# A minibinder against the methyltransferase RsmD

The starting design is a 70-residue minibinder that sits against a helix, a strand and nearby loops of 16S rRNA (guanine(966)-N(2))-methyltransferase RsmD from Alphaproteobacteria. All structures and effects on binding described here come from prediction, not from laboratory tests.

Target sequence: MRVVGGSLKGHALKSPASGAIRPTSDRLRETVFNILAHSYGNPVTDARVIDLFAGTGAMGIEALSRGAAFALLVDQGTEACALIRVNVTSLGLAGATRILKRDARKLGRAPETERFDLAFLDPPYNQGLVAPTLAALRGGAWLSTDALVVIEEAAQAEVAIPEGFAQIEQRCYGDTQVLFARITA

Starting design: QAADVEFSEELLEMFVRAYVQTKAAGLEPARIDYGGDPEFEAFYRQAERYARRNGLDFTDDDVAELLAQQ

Backbone model:
């Protein structure tokens, strides 16, 4: 898999052969970032990004390549966090990232100076993880006013968007759906 | 308690080689906040054993430095 656009376009992202970590496809990632650029006023530029269920770090790294200012890369797995470190370090992104080993459903409170403008949620499919993660993001004050949230799930999953978020649109790509939502006041 | 998880040699090799390259370049690795999670301590100790068996420059001092960076 590779960074598909921006200043790091074409650079490889390492992924173990074991298949324990499941990255978003290069094609889907390209599609999502094209939608952000063309339909959402390019919110990536200078954004502070939080990537929940980061895996290899592909979504957060793509955002940094395309001009995001900072990425917090969250994953519960030791193997994923170690792999994220390998990828961001080898790409020279260490100064623009932080890695948080934590259950995305139990984030706790954000530090008072930490707010994120753009969130990516790419959980394991069909495990009901979207709603509790959104609740944790809101409850811990992790998101800035009008933050945009991009959610990947299995196409057939019924994704409940909890109070505090409004779904803007849904797009389907084969067996995957992508939801765009905003935190509401 | 230390986790009983055994990490794959593929992951340990990728981590150790990337860390050695970062150190040789005088660069600082990305920070991980894991709140004293014993599984990460186990990961770094397995990485040190892998490095020792393979003649790579990742030592107990590097483990201590990484654990101190929380």
């Amino acid at each position: 898999m590779r960074v598909v656009g921006g200043s790091l376009k074409g650079h490889a992202l390492k992924s173990p052969a074991s298949g324990a970590i499941r990255p978003t496809s290069d094609r889907l990632r390209e599609t999502v970032f094209n939608i952000l650029a063309h339909s959402y006023g390019n919110p990536v530029t200078d954004a502070r990004v939080i990537d929940l269920f980061a895996g290899t770090g592909a979504m957060g790294i793509e955002a940094l390549s395309r001009g995001a200012a900072f990425a917090l890369l969250v994953d519960q797995g030791t193997e994923a966090c170690a792999l994220i470190r390998v990828n961001v370090t080898s790409l020279g992104l260490a100064g623009a990232t932080r890695i948080l080993k934590r259950d995305a459903r139990k984030l706790g409170r954000a530090p008072e100076t930490e707010r994120f403008d753009l969130a990516f949620l790419d959980p394991p499919y069909n495990q009901g993880l979207v709603a509790p993660t959104l609740a944790a993001l809101r409850g811990g004050a992790w998101l800035s006013t009008d933050a945009l949230v991009v959610i990947e799930e299995a196409a057939q999953a019924e994704v409940a968007i909890p109070e505090g978020f409004a779904q803007i649109e849904q797009r389907c790509y084969g067996d995957t759906q992508v939801l765009f939502a905003r935190i509401t006041a | 308690q230390a986790a009983d998880v055994e990490f794959s040699e593929e992951l340990l090799e990728m981590f150790v080689r990337a860390y050695v390259q970062t150190k040789a370049a005088g660069l600082e690795p990305a920070r991980i906040d894991y709140g004293g999670d014993p599984e990460f301590e186990a990961f770094y100790r397995q990485a040190e054993r892998y490095a020792r068996r393979n003649g790579l420059d990742f030592t107990d001092d590097d483990v201590a430095e990484l654990l101190a960076q929380q």

Binder residues Arg31 to Asp33 form a strand that pairs, backbone to backbone, with target Ile99 and Lys101. The binder's first two helices lie against the target helix that includes Thr78, Ala82 and Val86, and the first also reaches the target loop around Pro16. Each variant is made from the working design, the best sequence so far, and compared with it.

## 1. Gly35 to Arg

The sequence containing the replacement of glycine 35 with arginine is predicted to bind about as tightly as the starting design, which is retained. The glycine, in a binder loop, has no lasting contact with the target. Arginine brings a positive charge near target Arg102, a pairing that offers no attraction but carries no evident cost.

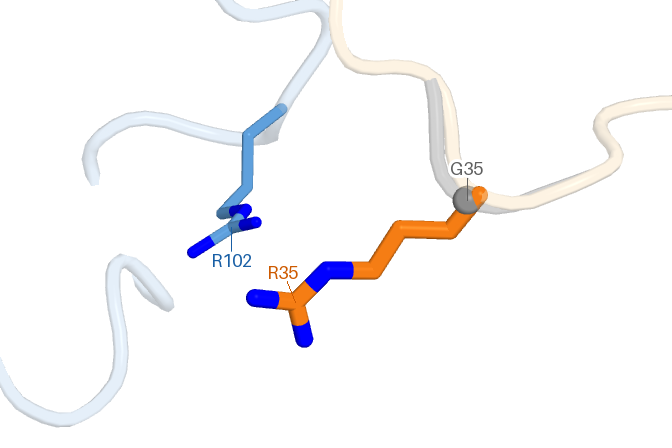
Glycine 35 to arginine near target Arg102, with the old residue gray, the new one orange and the target's residues blue. In every panel, a dashed line is a polar contact in that particular model; some don't hold up in repeat predictions, and the text doesn't count them.

## 2. Phe40 to Asn

On changing phenylalanine 40 to asparagine, predicted binding goes down sharply. From the binder's second helix, the ring rests against target Thr78, Cys81, Ala82 and Lys101, whereas asparagine only grazes target Arg85. A short polar amide is probably a poor cover for this partly nonpolar patch. Phenylalanine stays.

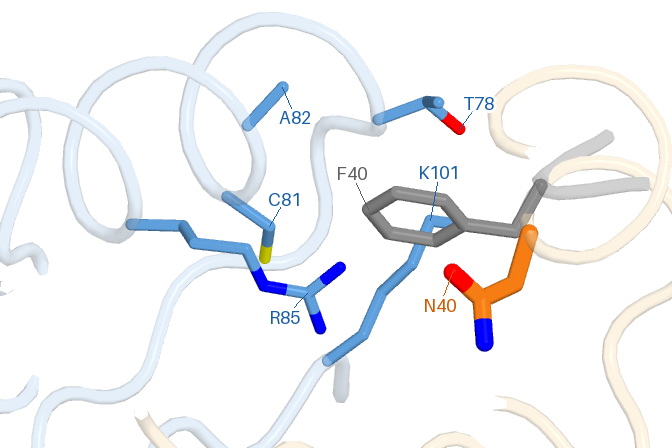
Phenylalanine 40 to asparagine, with target Thr78, Cys81, Ala82, Arg85 and Lys101.

## 3. Phe40 to Thr

With phenylalanine 40 changed to threonine, the binder is predicted to grip about the same. Threonine only brushes target Thr78 and Lys101, but binder Phe7 now meets target Glu79, and binder Phe15 meets target Ala82. These gains may offset the missing ring. The replacement is not carried forward.

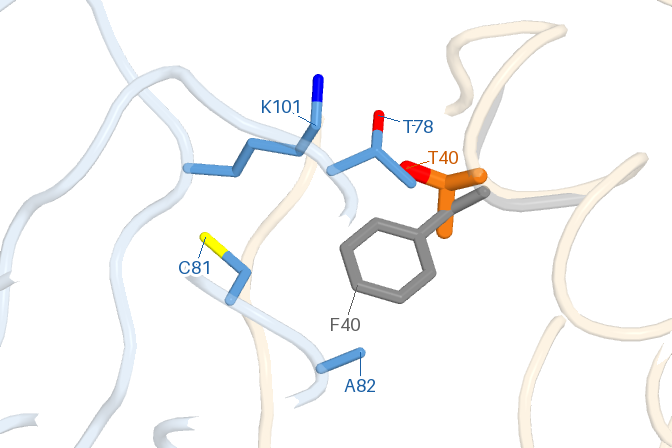
Phenylalanine 40 to threonine, with target Thr78, Cys81, Ala82 and Lys101.

## 4. Tyr34 to Phe

The variant carrying tyrosine 34 to phenylalanine is predicted to bind more tightly and becomes the working design. Either ring, just past the binder's strand, lies against target Lys101, so the contacts do not explain the gain. One possibility is that the ring is easier to bury without its hydroxyl.

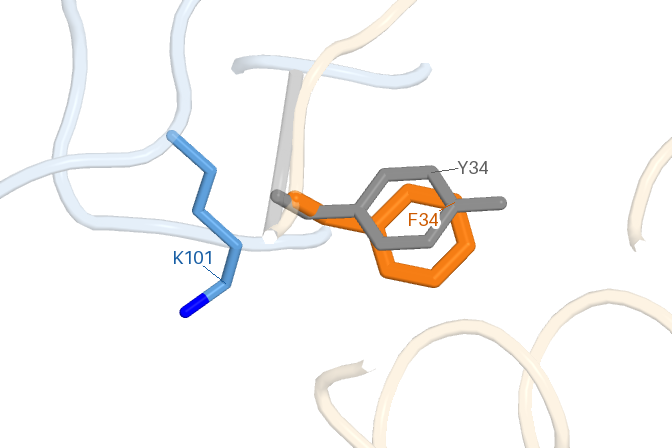
Tyrosine 34 to phenylalanine beside target Lys101.

## 5. Phe7 to Thr

For phenylalanine 7 to threonine, computed binding falls steeply. The ring reaches from a binder loop to target Thr78 and Glu79, while threonine finds no stable partner. The binder settles differently, its Glu10 hydrogen bonding to target Ser18 and its Met14 touching target Ser15, but this apparently cannot repay the lost packing. Phe7 is retained.

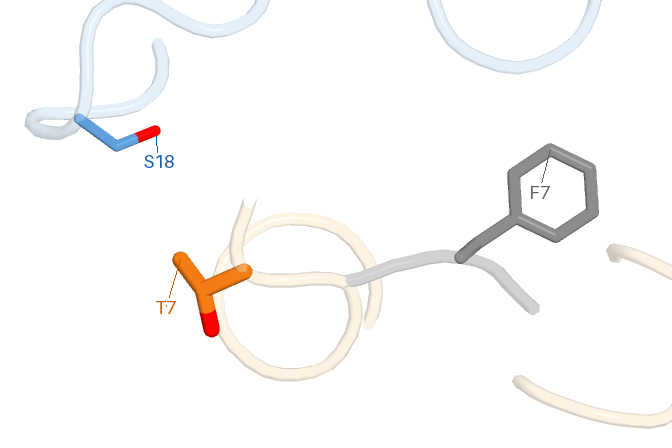
Phenylalanine 7 to threonine, with the old binder overlaid on the new pose and target Ser18 drawn.

## 6. Ala30 to Tyr

With alanine 30 changed to tyrosine, the modelled grip is worse. Alanine, just before the binder's strand, touches target Ala94. Tyrosine also spreads over target Arg85, Val88, Thr89, Thr97 and Ile99, and hydrogen bonds to target residues 97 to 99. However, binder Arg31 loses its backbone pairing with target Ile99, suggesting that an intact strand pairing is worth more than the added contacts. Alanine stays.

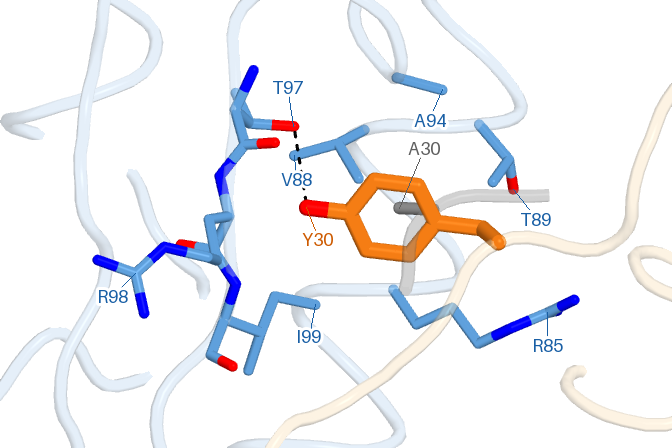
Alanine 30 to tyrosine among target Arg85, Val88, Thr89, Ala94, Thr97, Arg98 and Ile99.

## 7. Phe43 to Leu

The sequence containing phenylalanine 43 to leucine is predicted to bind more loosely and is set aside. From the binder's second helix, phenylalanine spans target Thr78 and Ala82, a helical turn apart. Leucine is also hydrophobic but reaches only Thr78, so the shortfall is probably one of size and shape.

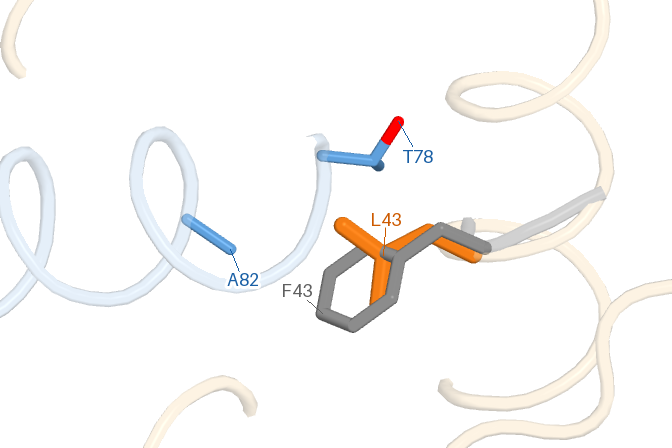
Phenylalanine 43 to leucine, with target Thr78 and Ala82.

## 8. Met14 to Leu

On changing methionine 14 to leucine, predicted binding stays about level. This residue of the binder's first helix keeps its contact with target Lys14 and adds one with target Val86. Either nonpolar side chain seems adequate, and the working design keeps methionine.

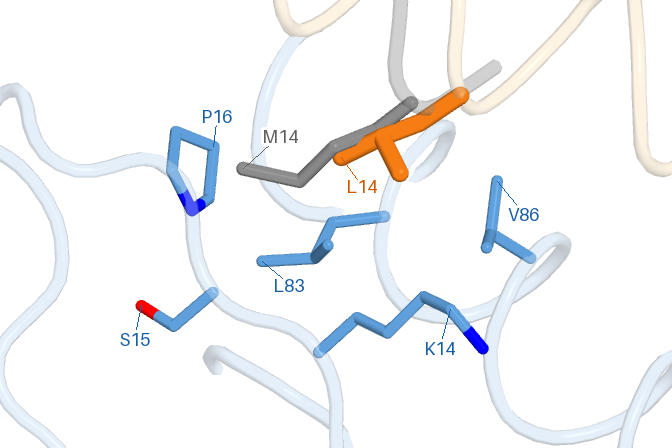
Methionine 14 to leucine, with target Lys14, Ser15, Pro16, Leu83 and Val86.

## 9. Asp37 to Asn

With aspartate 37 changed to asparagine, the binder is expected to grip less well. The aspartate, in the loop before the binder's second helix, forms a salt bridge with target Lys101. Asparagine is similar in size and still touches the lysine but is neutral, which points to charge as the useful feature. Aspartate is kept.

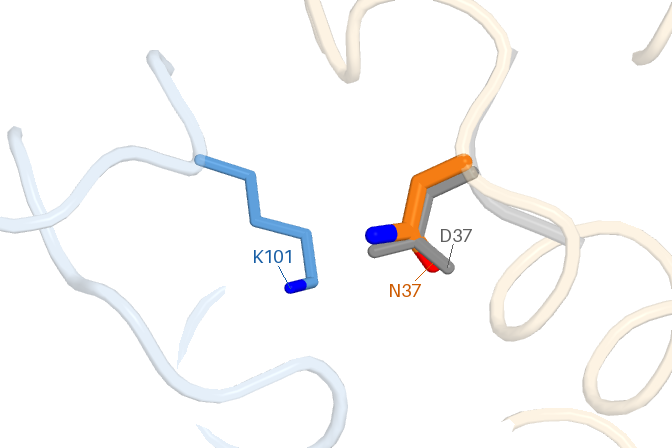
Aspartate 37 to asparagine beside target Lys101.

## 10. Glu6 to Arg

The variant carrying glutamate 6 to arginine binds with essentially unchanged predicted tightness. Neither side chain at this loop position near the binder's N-terminus holds a contact with the target, which probably explains why reversing the charge matters so little. The working design is unchanged.

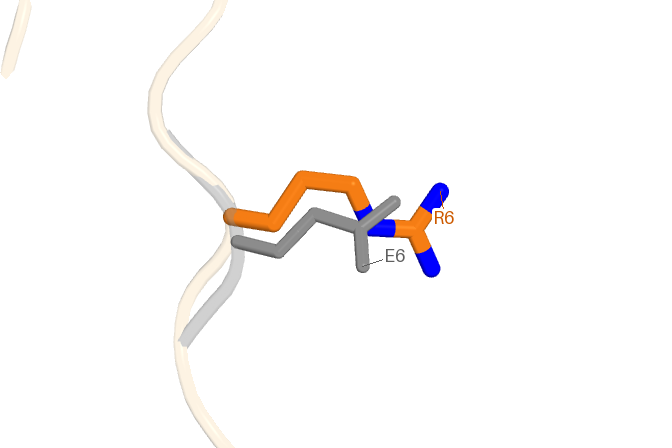
Glutamate 6 to arginine, with no target residue near enough to draw.

## 11. Phe40 to Lys

For phenylalanine 40 to lysine, predicted binding drops greatly. In the working design the ring touches target Thr78, Cys81 and Lys101, and lysine holds none of these contacts. Its charge would likely be costly to bury, especially beside the target's own Lys101. The variant is discarded.

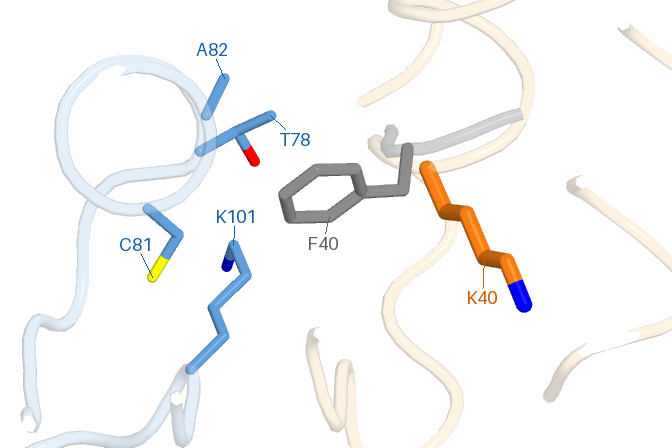
Phenylalanine 40 to lysine, with target Thr78, Cys81, Ala82 and Lys101.

## 12. Glu39 to Asn

With glutamate 39 changed to asparagine, the computed grip is far worse. Glutamate, in the binder's second helix, hydrogen bonds to target Thr78. The shorter, neutral asparagine still touches that threonine but loses the bond, and binder Phe43 also parts from it. The bond may therefore help seat the helix. Glutamate stays.

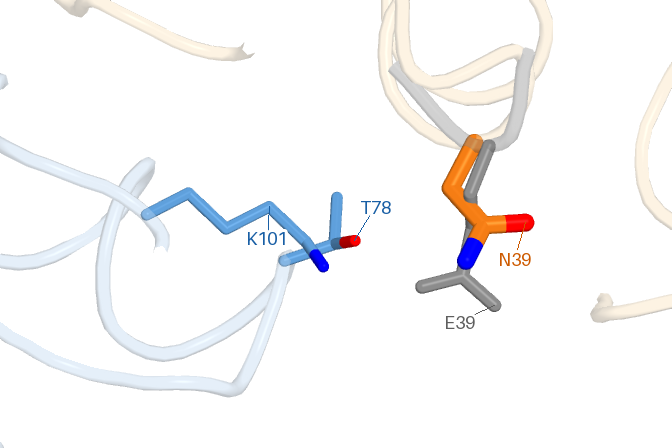
Glutamate 39 to asparagine, with target Thr78 and Lys101.

## 13. Phe40 to Met

The sequence containing phenylalanine 40 to methionine is predicted to bind more tightly. Methionine keeps the contacts with target Thr78 and Lys101 and gives up target Cys81, while binder Phe15 gains target Ala82, as it does with threonine at position 40. A flexible nonpolar chain may cover the patch while letting the binder's first helix settle. Met40 joins Phe34 in the working design.

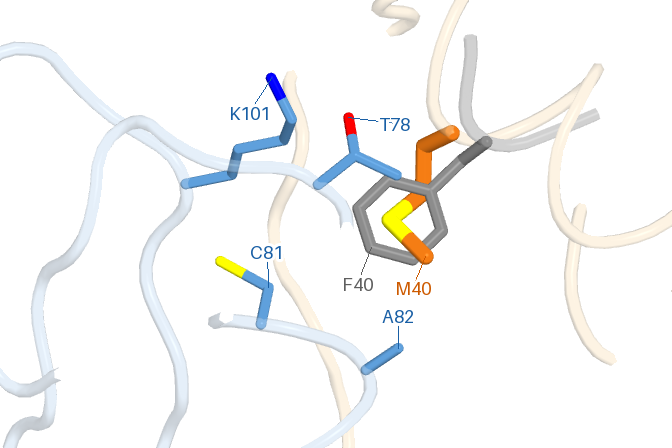
Phenylalanine 40 to methionine, with target Thr78, Cys81, Ala82 and Lys101.

## 14. Asp37 to Thr

On changing aspartate 37 to threonine, modelled binding goes down. Threonine scarcely reaches target Lys101, and the salt bridge disappears. Binder Asp33 gains a salt bridge to target Arg98 and binder Phe34 meets target Leu100, but binder Phe15, Tyr19 and Pro29 lose contacts with the target helix. As with asparagine, the missing charge is a likely cause, and aspartate is retained.

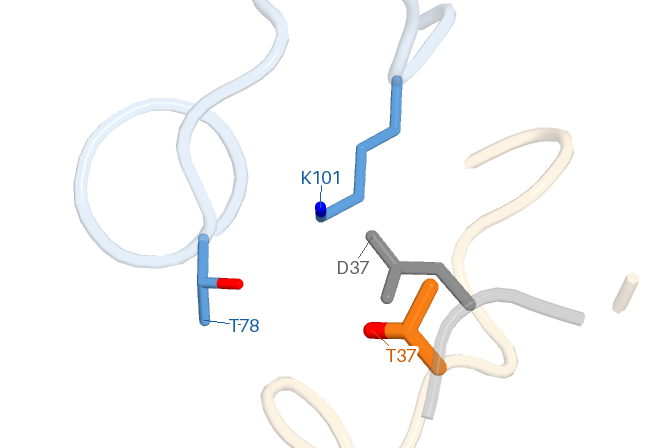
Aspartate 37 to threonine, with target Thr78 and Lys101.

## 15. Phe43 to Leu alongside Met40

With phenylalanine 43 changed to leucine, now in the design carrying Met40, the predicted grip is again worse. Leucine once more keeps target Thr78 and misses target Ala82. Binder Glu10 also loses its contact with target Pro16 and its hydrogen bond to target Ala17, and binder Pro29 leaves target Arg85. The ring's reach seems useful in both settings, and Phe43 stays.

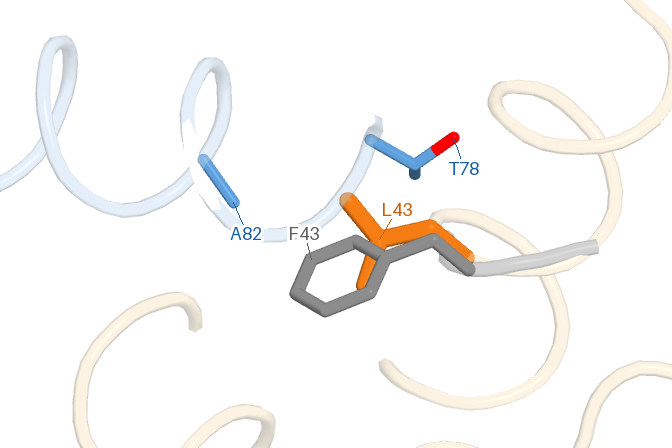
Phenylalanine 43 to leucine beside target Thr78 and Ala82.

## 16. Ile32 to Thr

The variant carrying isoleucine 32 to threonine is predicted to bind more tightly. In the binder's strand, isoleucine touches target Cys81, Arg85 and Ile99, while threonine keeps only Ile99. Binder Arg31, however, gains hydrogen bonds to the backbone of target Gly95 and Thr97. At target Arg85, binder Ala30 trades a hydrogen bond for packing, and binder Tyr19 and Pro29 lose contact. Smaller but still beta-branched, threonine may let the strand seat better. It enters the working design.

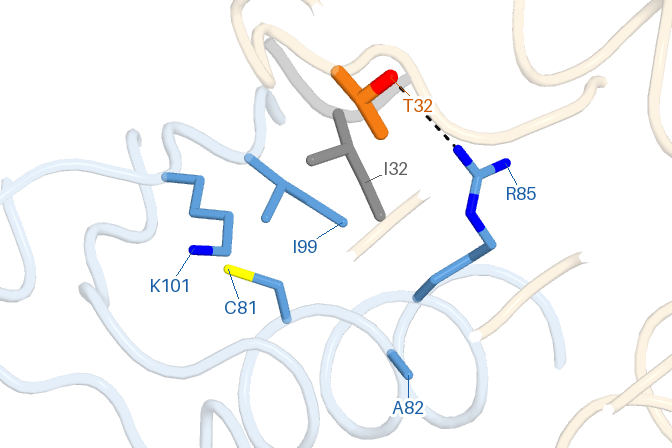
Isoleucine 32 to threonine, with target Cys81, Ala82, Arg85, Ile99 and Lys101.

## 17. Phe15 to Tyr

For phenylalanine 15 to tyrosine, predicted binding falls sharply. From the binder's first helix, phenylalanine lies against target Ala82, Arg85 and Val86, whereas tyrosine exchanges the Arg85 packing for a hydrogen bond. Binder Leu27 gains target Ser90, and binder Ala30 swaps packing for backbone hydrogen bonds to target Arg85 and Thr89. Binder Arg31 loses its bonds to target Gly95 and Thr97, so the hydroxyl appears to disturb the arrangement around the strand. Phenylalanine stays.

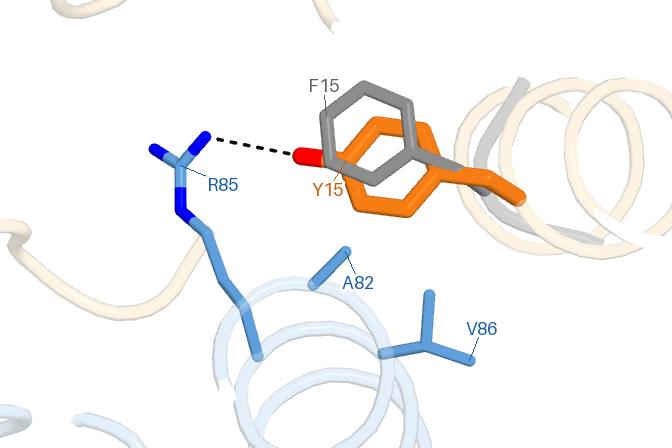
Phenylalanine 15 to tyrosine, with target Ala82, Arg85 and Val86.

## The final design

The best design is variant 16, which combines tyrosine 34 to phenylalanine, phenylalanine 40 to methionine and isoleucine 32 to threonine. It is predicted to bind far better than the starting design, and its interface is modelled with confidence.

Final sequence: QAADVEFSEELLEMFVRAYVQTKAAGLEPARTDFGGDPEMEAFYRQAERYARRNGLDFTDDDVAELLAQQ

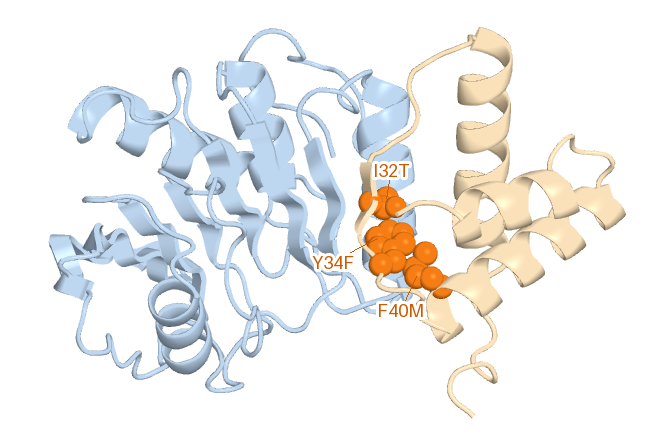
The final complex, with the target pale blue, the binder pale orange and the side chains that differ from the start as orange spheres.

## What this target wants from a binder

Along the target strand, the predictions favor intact backbone pairing from binder residues 31 and 33 to target Ile99 and Lys101. Around that pairing, they prefer alanine to tyrosine at binder position 30, threonine to isoleucine at 32, and phenylalanine to tyrosine at 34. Binder position 37 does best with a negative charge facing target Lys101.

Along the target helix, they favor phenylalanine at binder positions 7, 15 and 43, and a glutamate at 39 that hydrogen bonds to target Thr78. Flexible, nonpolar methionine is the best residue tried at binder position 40, where phenylalanine and threonine are workable. Binder positions 6, 14 and 35 tolerate the single replacement tried at each.

The predictions argue against asparagine or lysine at binder position 40, smaller side chains at 7 and 43, a ring hydroxyl at 15, and short neutral substitutes for the acids at 37 and 39. Added contacts alone are a poor guide, especially when they cost hydrogen bonds between the binder's strand and the target backbone.